The target is a YqcC-like domain-containing protein from Pseudomonadota: MDNQHMFQLMRELEQEMRTLGLWSGMPPSAEAMSSVMPFMYDTLRFHEWLQWVFVPRTQALMDAGRPLPGNCHIHPLAEHELARLDLESGKLLEIILRIDNTMNMDHEDQTE

The starting binder is a nanobody, numbered sequentially along its chain: EVQLVESGGGLVQAGGSLRLSCVASGITIGSSLLAWYRQPPGNERDWVATIYRDTTNYADSVKGRFTVSRDNAKNTLYLQMNSLEPEDTATYYCWDFTHNIWGQGTLVTVSS

Predicted complex (target, then binder):
């Protein structure tokens, strides 16, 4: 229930993406952001989806006190997508795995 | 319901200043990833500025002249525009990436 661990993971994600050159100051176009596809795969690269969709929407849920979603499986997609970038993505992948595990464990730990 | 409403546009002479406002209702934007875009007449929407937490970013064409800011108590995003040039003429839009909503726009016309 305490979102402090997830908040720290979001900060680690941002920092590692900056280190790898994957964090941009220039946002996607308005048209790209209107995609209805999962992960906006038709208009965004995966790291763009992480920065401009996943991180801010997760932060908004935490700030609003809303539960984070369970059944989070971003890591397998990350492995596939980041392998194409010819980057040392091992640390980023480890952070994403911890995010998946934390969302799934926090969801399971919510008992009534 | 949920909306963003821009205001503060108008006609101004080159070298002048304007401050645009974007007031949110139905949502809280204090932790949102927020941006200003503009659409010059006959052109596509171009990114102007972004604000997220403590970080701001600007398009090269407006750096040093425009400042983006946020007032959480008023649930309002601002764009201070100084040293305006005729090429700044556009309809200005605010966008909340976190909630995926646009404002309706406010027109800025800069005369020479």
């Amino acid at each position: 229930m305490d979102n402090q661990h997830m908040f720290q993971l979001m900060r680690e994600l941002e920092q590692e993406m900056r280190t790898l050159g994957l964090w941009s100051g220039m946002p996607p176009s308005a048209e790209a952001m209107s995609s209805v596809m999962p992960f906006m795969y038709d208009t965004l690269r995966f790291h763009e989806w992480l920065q401009w969709v996943f991180v801010p929407r997760t932060q908004a849920l935490m700030d609003a006190g809303r539960p984070l979603p369970g059944n989070c499986h971003i890591h397998p997609l990350a492995e596939h997508e980041l392998a194409r970038l010819d980057l040392e993505s091992g640390k980023l992948l480890e952070i994403i795995l911890r995010i998946d595990n934390t969302m799934n464990m926090d969801h399971e730990d919510q008992t009534e | 319901e949920v909306q963003l409403v821009e205001s503060g546009g108008g006609l101004v002479q080159a070298g002048g200043s304007l401050r645009l406002s974007c007031v949110a209702s139905g949502i809280t934007i204090g932790s949102s990833l927020l941006a200003w875009y503009r659409q010059p007449p006959g052109n596509e929407r171009d990114w102007v500025a972004t604000i997220y937490r403590d970080t701001t970013n600007y398009a090269d064409s407006v750096k040093g002249r425009f400042t983006v800011s946020r007032d959480n108590a008023k649930n309002t995003l601002y764009l201070q525009m100084n040293s305006l040039e005729p090429e700044d003429t556009a309809t200005y839009y605010c966008w909340d990436f976190t909630h995926n909503i646009w404002g309706q726009g406010t027109l800025v016309t800069v005369s020479s």

Every structure and outcome described here is a computed prediction, and none has been measured.

What happens when R53->K replaces the arginine in the binder's CDR2?

The mutation is expected to make little difference, so the starting design remains the running best. R53 forms a salt bridge with target E14 while lying near the like charge of target R11. Lysine keeps the bridge without that close approach, but binder W95 loses its contact with target A30.

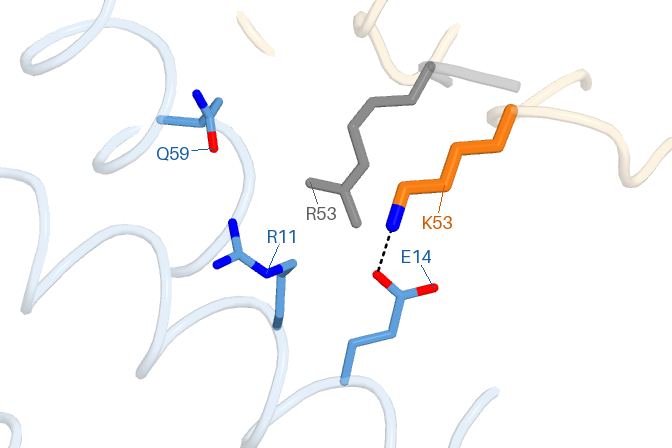
R53->K near target R11, E14 and Q59, with the old side chain gray, the new one orange and target residues blue. Only one of the repeated predictions is pictured each time, with dashes for its possible hydrogen bonds; only those that persist from model to model count as bonds in the text.

How does the binder fare with Y52->M in CDR2 and F97->L in CDR3?

Predicted binding stays about level, and neither mutation is kept. Binder Y52 only grazes target V55, whereas methionine rests against target P56. Binder F97 touches target P27, M33 and W52, of which leucine retains only W52. Binder S31 also gains packing against target D63, so gains and losses may cancel.

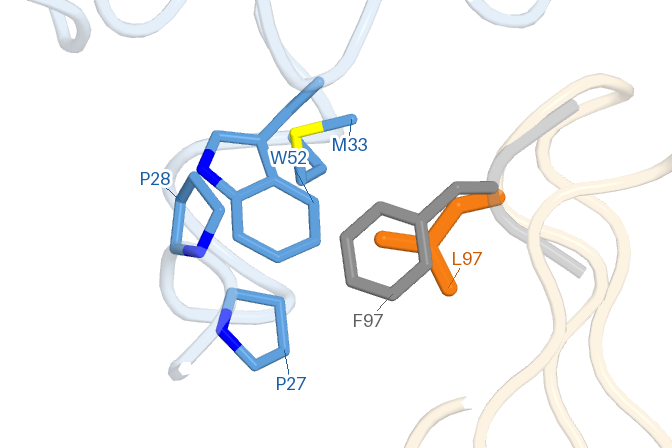
F97->L beside target P27, P28, M33 and W52.

What does T98->Y do in CDR3?

It is expected to hurt, and threonine stays. Binder T98 sits against P56 and A60 on a target helix. With tyrosine, the binder cannot be placed reliably, perhaps because the large ring has too little room there.

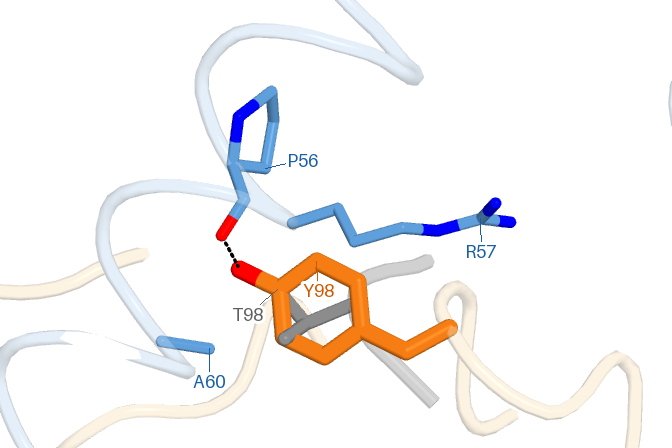
T98->Y with target P56, R57 and A60.

What comes of F97->I on its own?

This mutation is expected to help, and it enters the running best. Of the phenylalanine's partners, target P27, M33 and W52, isoleucine keeps only P27 in this model. Binder Y52 settles against target V55, while binder Y37 loses its hydrogen bond to the backbone of target P28. A compact, branched side chain may fit this nonpolar patch better, though the contacts alone do not explain the gain.

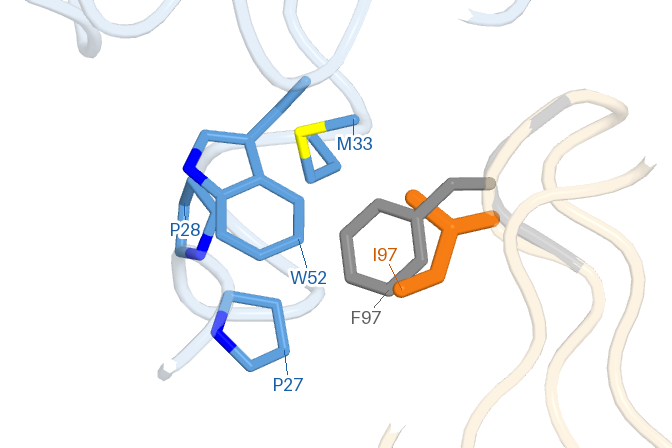
F97->I among target P27, P28, M33 and W52.

What if T50->P in CDR2 is paired with N100->Y in CDR3?

Together they are expected to hurt badly, and both are dropped. In the running best, T50 lies against target W52, and N100 just brushes target M33 and S34. The variant has no dependable placement on the target. Proline could distort the binder's backbone or tyrosine could crowd the interface, but this trial cannot separate them.

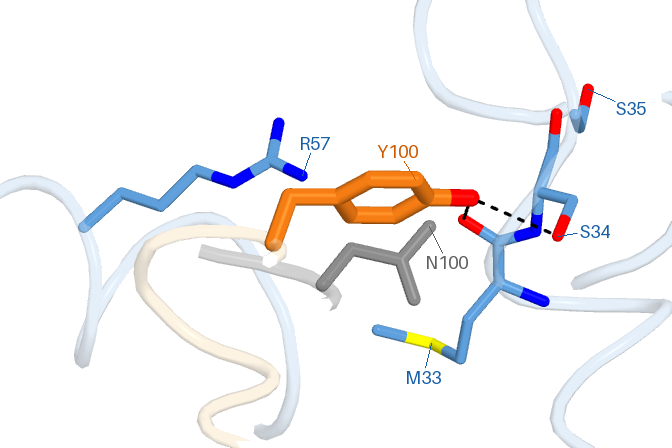
N100->Y near target M33, S34, S35 and R57.

And N100->I alone?

It is expected to hurt, so asparagine remains. The binder trades a light touch on target M33 and S34 for packing against target R57. A small polar side chain may suit these partly polar surroundings better than one that cannot form hydrogen bonds.

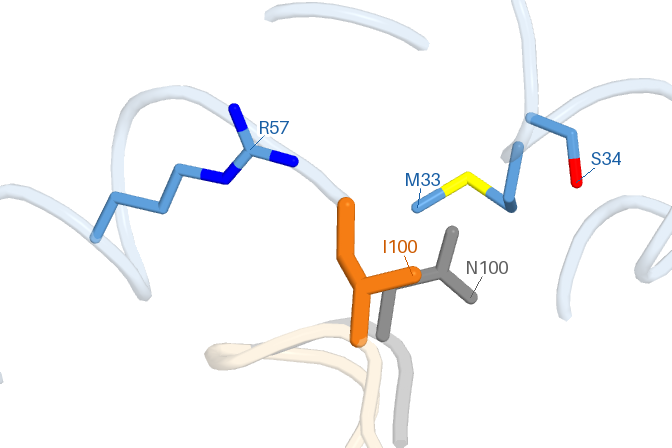
N100->I with target M33, S34 and R57.

What is the effect of N57->D in CDR2?

Aspartate is expected to help and is carried forward with I97. Both the old and new side chains rest on target G25, so the contacts offer no explanation. Since their shapes are nearly the same, the added negative charge is a plausible cause.

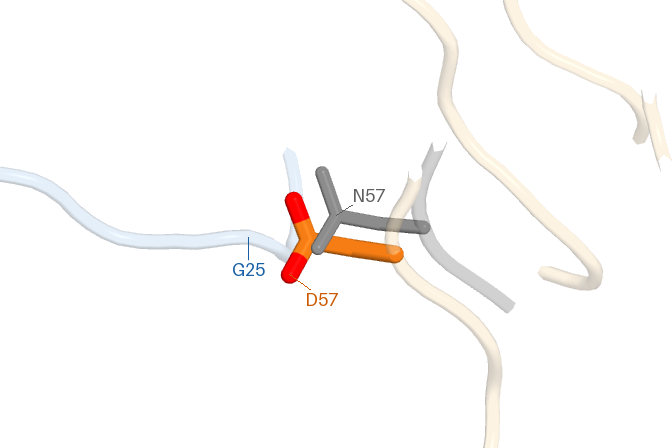
N57->D beside target G25.

How does D57->Q compare at the same position?

The mutation is expected to hurt a great deal, and D57 stays. Glutamine still meets target G25, but it is longer and uncharged. Either difference might matter beside this target loop, although the unchanged contact does not account for so large a drop.

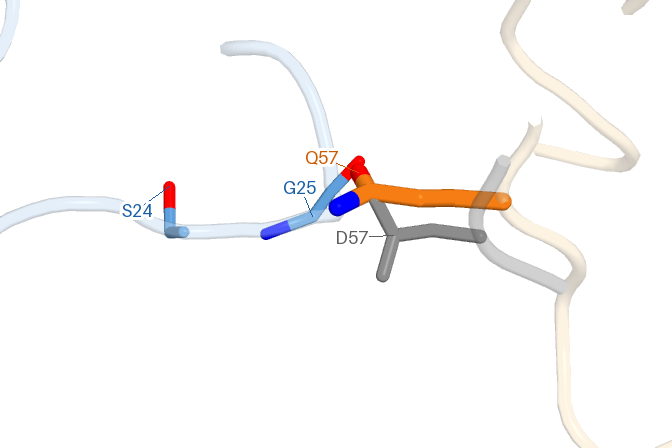
D57->Q near target S24 and G25.

What about moving a side-chain branch in CDR3 with I97->L?

Leucine is expected to hurt and is not adopted. In the model of the running best, I97 touches target P27 and W52, and leucine does too. The two are alike in size and hydrophobicity, which suggests that the position responds to exact shape.

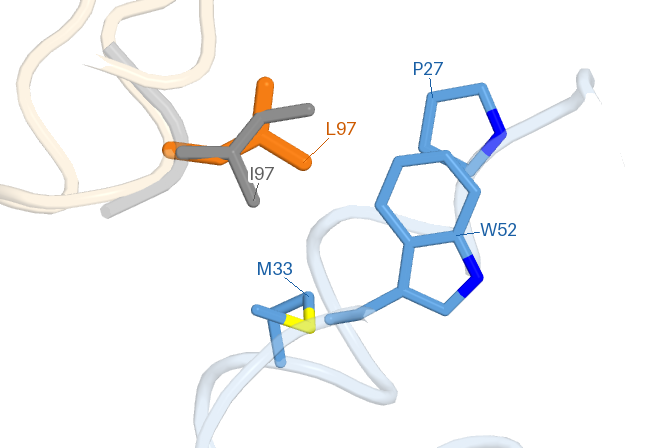
I97->L with target P27, M33 and W52.

What follows when L33->A shortens a side chain in CDR1?

No real change is expected, and the running best keeps leucine. Binder L33 reaches target W52 and P56, while alanine reaches only W52. New contacts elsewhere may compensate: binder S31 meets target A60, and binder W95 meets target P27 and S29.

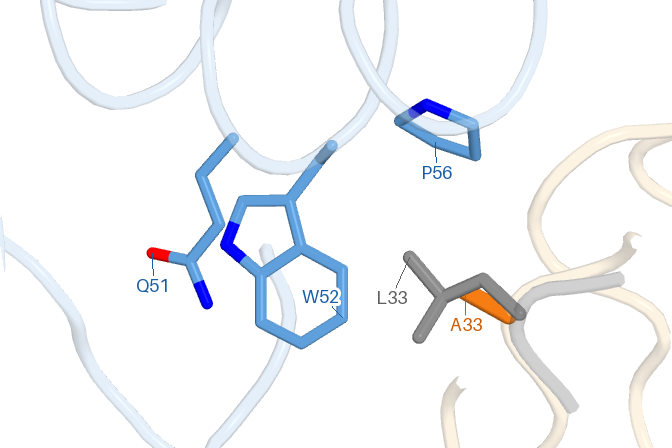
L33->A beside target Q51, W52 and P56.

And if L33->R puts a positive charge there?

That is expected to hurt severely, so it is discarded. Leucine lies on the rings of target W52 and P56, but with arginine the prediction settles on no trustworthy arrangement. The cost of burying a charge against this nonpolar surface is a likely reason.

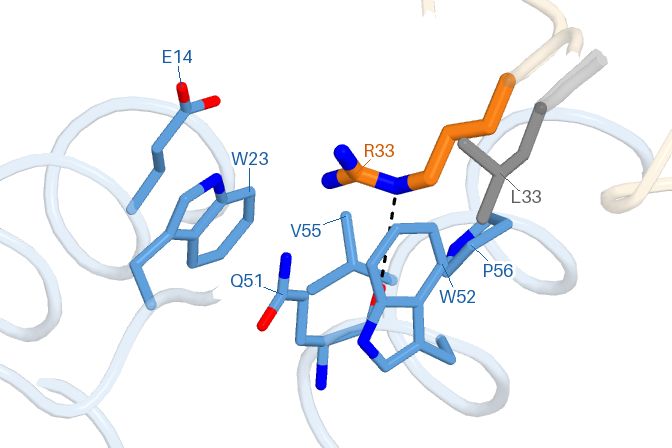
L33->R among target E14, W23, Q51, W52, V55 and P56.

Back in CDR2, what does D57->S do?

Serine is expected to hurt, leaving aspartate in place. The contact with target G25 again persists. Aspartate now ranks above neutral side chains that are smaller, similar and longer, which points to charge, even though no salt bridge appears for it.

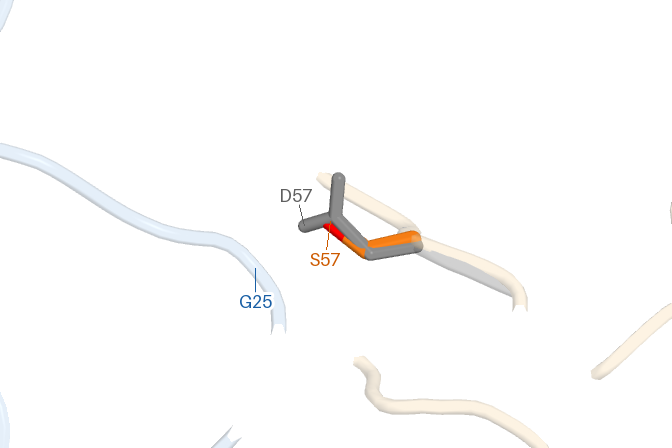
D57->S next to target G25.

How does the binder respond to L33->F?

The mutation is expected to help, and F33 joins D57 and I97 in the running best. Phenylalanine retains leucine's contacts with target W52 and P56 and extends to target W23 and Q51. Binder S31 also gains target Q59 and A60, and binder R53 gains target Q59. As alanine does about as well as leucine, the benefit may come from a broad ring reaching surface that neither covers.

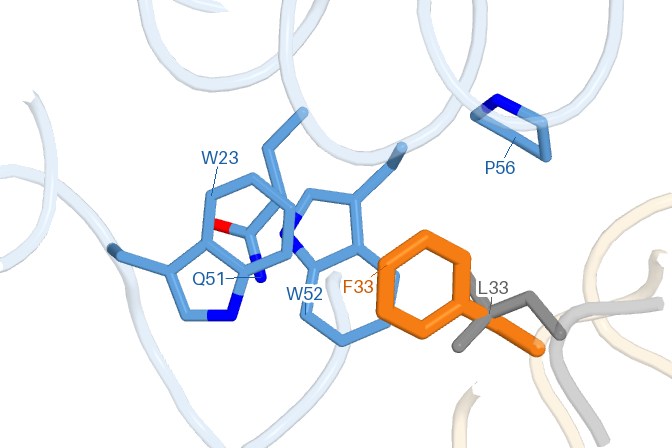
L33->F with target W23, Q51, W52 and P56.

What happens when S31->A removes a hydroxyl from CDR1?

The effect is expected to be neutral, and serine is retained. Alanine still lies against target Q59 and A60 but cannot make serine's hydrogen bond to target D63. That bond seems to add little, possibly because water can satisfy the same groups.

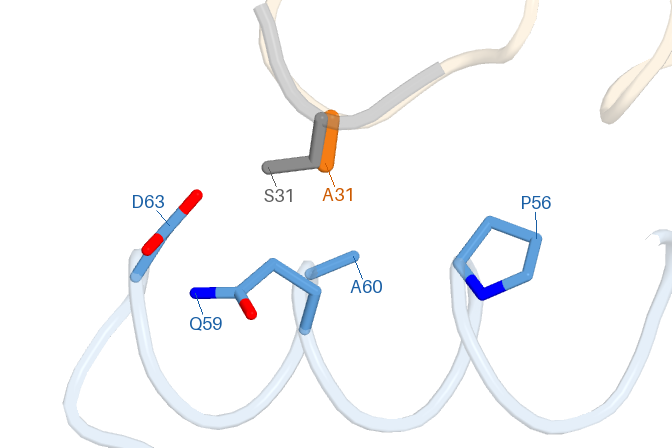
S31->A near target P56, Q59, A60 and D63.

What does the CDR3 mutation I97->D bring?

It is expected to hurt greatly and is rejected. Binder I97 at this stage contacts target P27, M33 and W52, whereas the aspartate variant cannot be positioned with confidence. A carboxylate would probably have to shed water to enter this hydrophobic patch, with little in return.

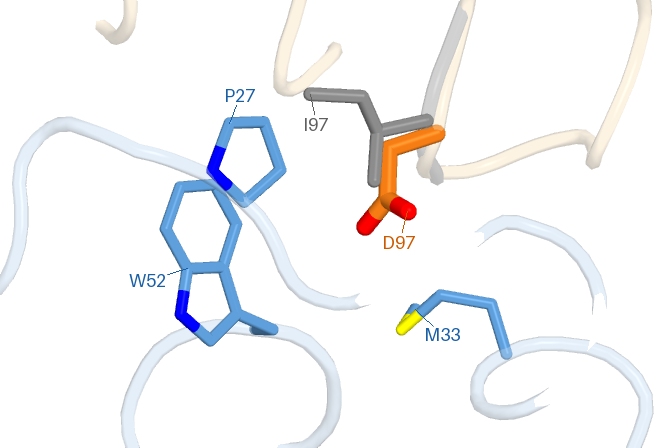
I97->D laid onto the earlier design's pose, with target P27, M33 and W52.

What if neighbors in CDR2 change together, as Y52->Q and R53->W?

The pair is expected to help, and both pass into the running best. Beforehand, binder Y52 rests on target V55 and P56, while binder R53 touches target Q59 and forms a salt bridge with target D63. Afterward, binder Q52 lies against target W23 and W52 and hydrogen bonds to target Q51 and the backbone of target S24. Binder W53 spreads across target F7, M10, R11, E14 and V55.

Nearby, binder D54 gains a salt bridge with target R11, and binder F33 exchanges target Q51 for V55. Binder S31 and W95 lose target A60 and S29, respectively. The new polar bonds and the broad tryptophan face may both contribute, but neither mutation can be credited alone.

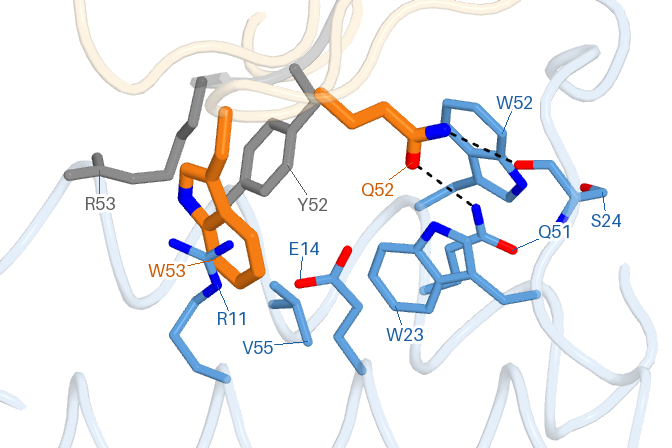
Y52->Q and R53->W among target R11, E14, W23, S24, Q51, W52 and V55.

How does I97->V turn out?

Valine is expected to hurt, so isoleucine stays. Both touch target P27 and W52, yet other contacts vanish: binder F33 with target V55, binder W53 with target F7, and the salt bridge from binder D54 to target R11. The shorter side chain may shift how the whole binder sits.

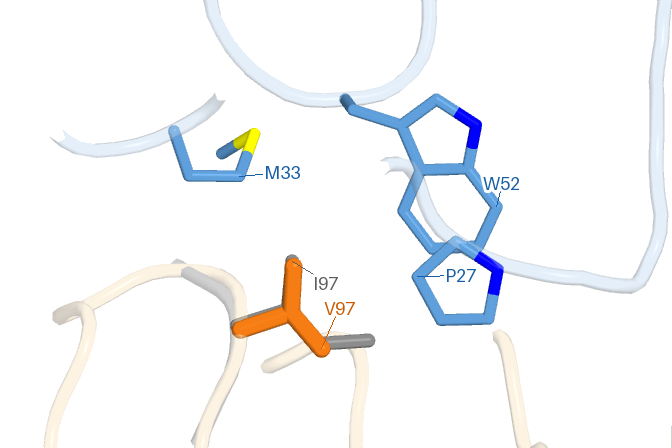
I97->V beside target P27, M33 and W52.

What results from combining F33->K with I97->E?

These mutations are expected to hurt sharply, and neither is kept. Binder F33 covers target W23, W52, V55 and P56, and binder I97 covers target P27 and W52. With both positions charged, no reliable complex emerges. Their separate shares are unknown, but the result agrees with the earlier trials of a single charge at each.

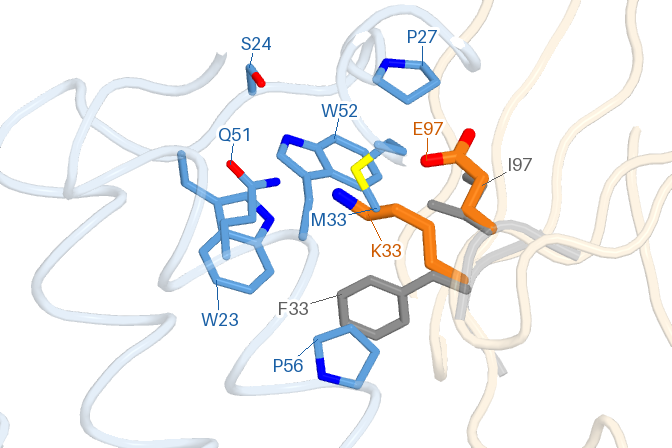
F33->K and I97->E laid onto the earlier design's pose, with target W23, S24, P27, M33, Q51, W52 and P56.

What do T50->M and N100->L do together?

They are expected to hurt by a wide margin, and the running best is unchanged. Binder T50 hydrogen bonds to the backbone of target G25, and binder N100 to target S34. Methionine offers only packing against target G25 and W52, and leucine against target M33. Binder Q52 also loses its bond to the backbone of target S24, and binder W95 loses target P27. The missing hydrogen bonds may explain the drop, though neither mutation is isolated.

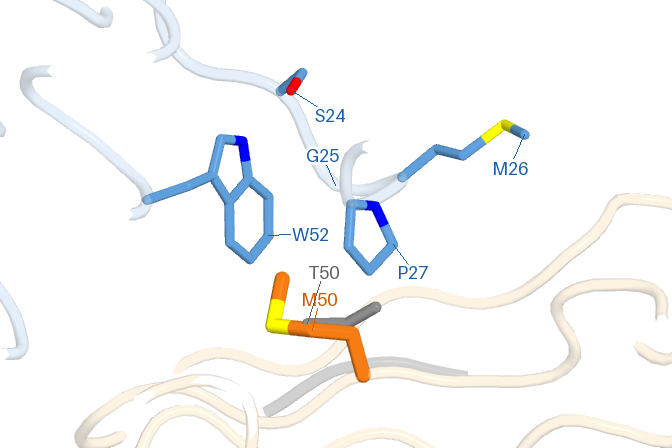
T50->M near target S24, G25, M26, P27 and W52.

Which design is best overall?

It carries L33->F, Y52->Q, R53->W, N57->D and F97->I, has a confidently modelled interface, and is predicted to bind far better than the start: EVQLVESGGGLVQAGGSLRLSCVASGITIGSSFLAWYRQPPGNERDWVATIQWDTTDYADSVKGRFTVSRDNAKNTLYLQMNSLEPEDTATYYCWDITHNIWGQGTLVTVSS

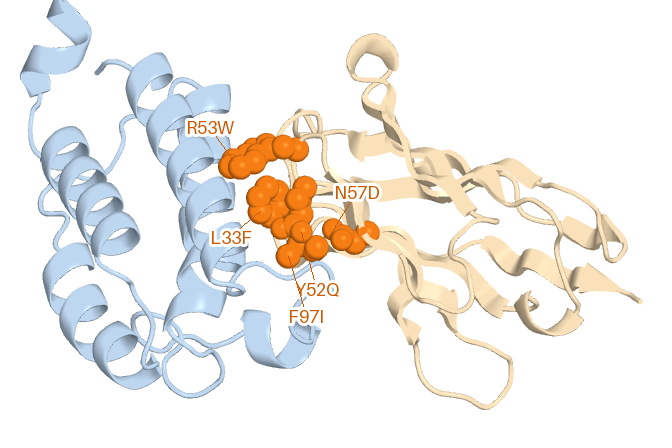
The whole final complex, with the target pale blue, the binder pale orange and side chains that differ from the start as orange spheres.

What does this target want from a binder?

The predictions favor hydrophobic cover around target P27, W52 and P56, with an aromatic ring at binder position 33 and specifically isoleucine at 97. Binder Y37, W47, W95 and W102 add packing along the target stretch from G25 to M33. In CDR2, they favor aspartate at 57 and a hydrogen-bonding Q52 paired with W53, which lies on the target helix from F7 to E14 while binder D54 bridges to target R11.

They also favor keeping the binder's small polar T50, T98 and N100, whereas the hydroxyl of S31 appears dispensable. They disfavor the charges tried at binder positions 33 and 97, neutral replacements for D57, tyrosine at 98, isoleucine at 100, and the paired replacements of T50 and N100.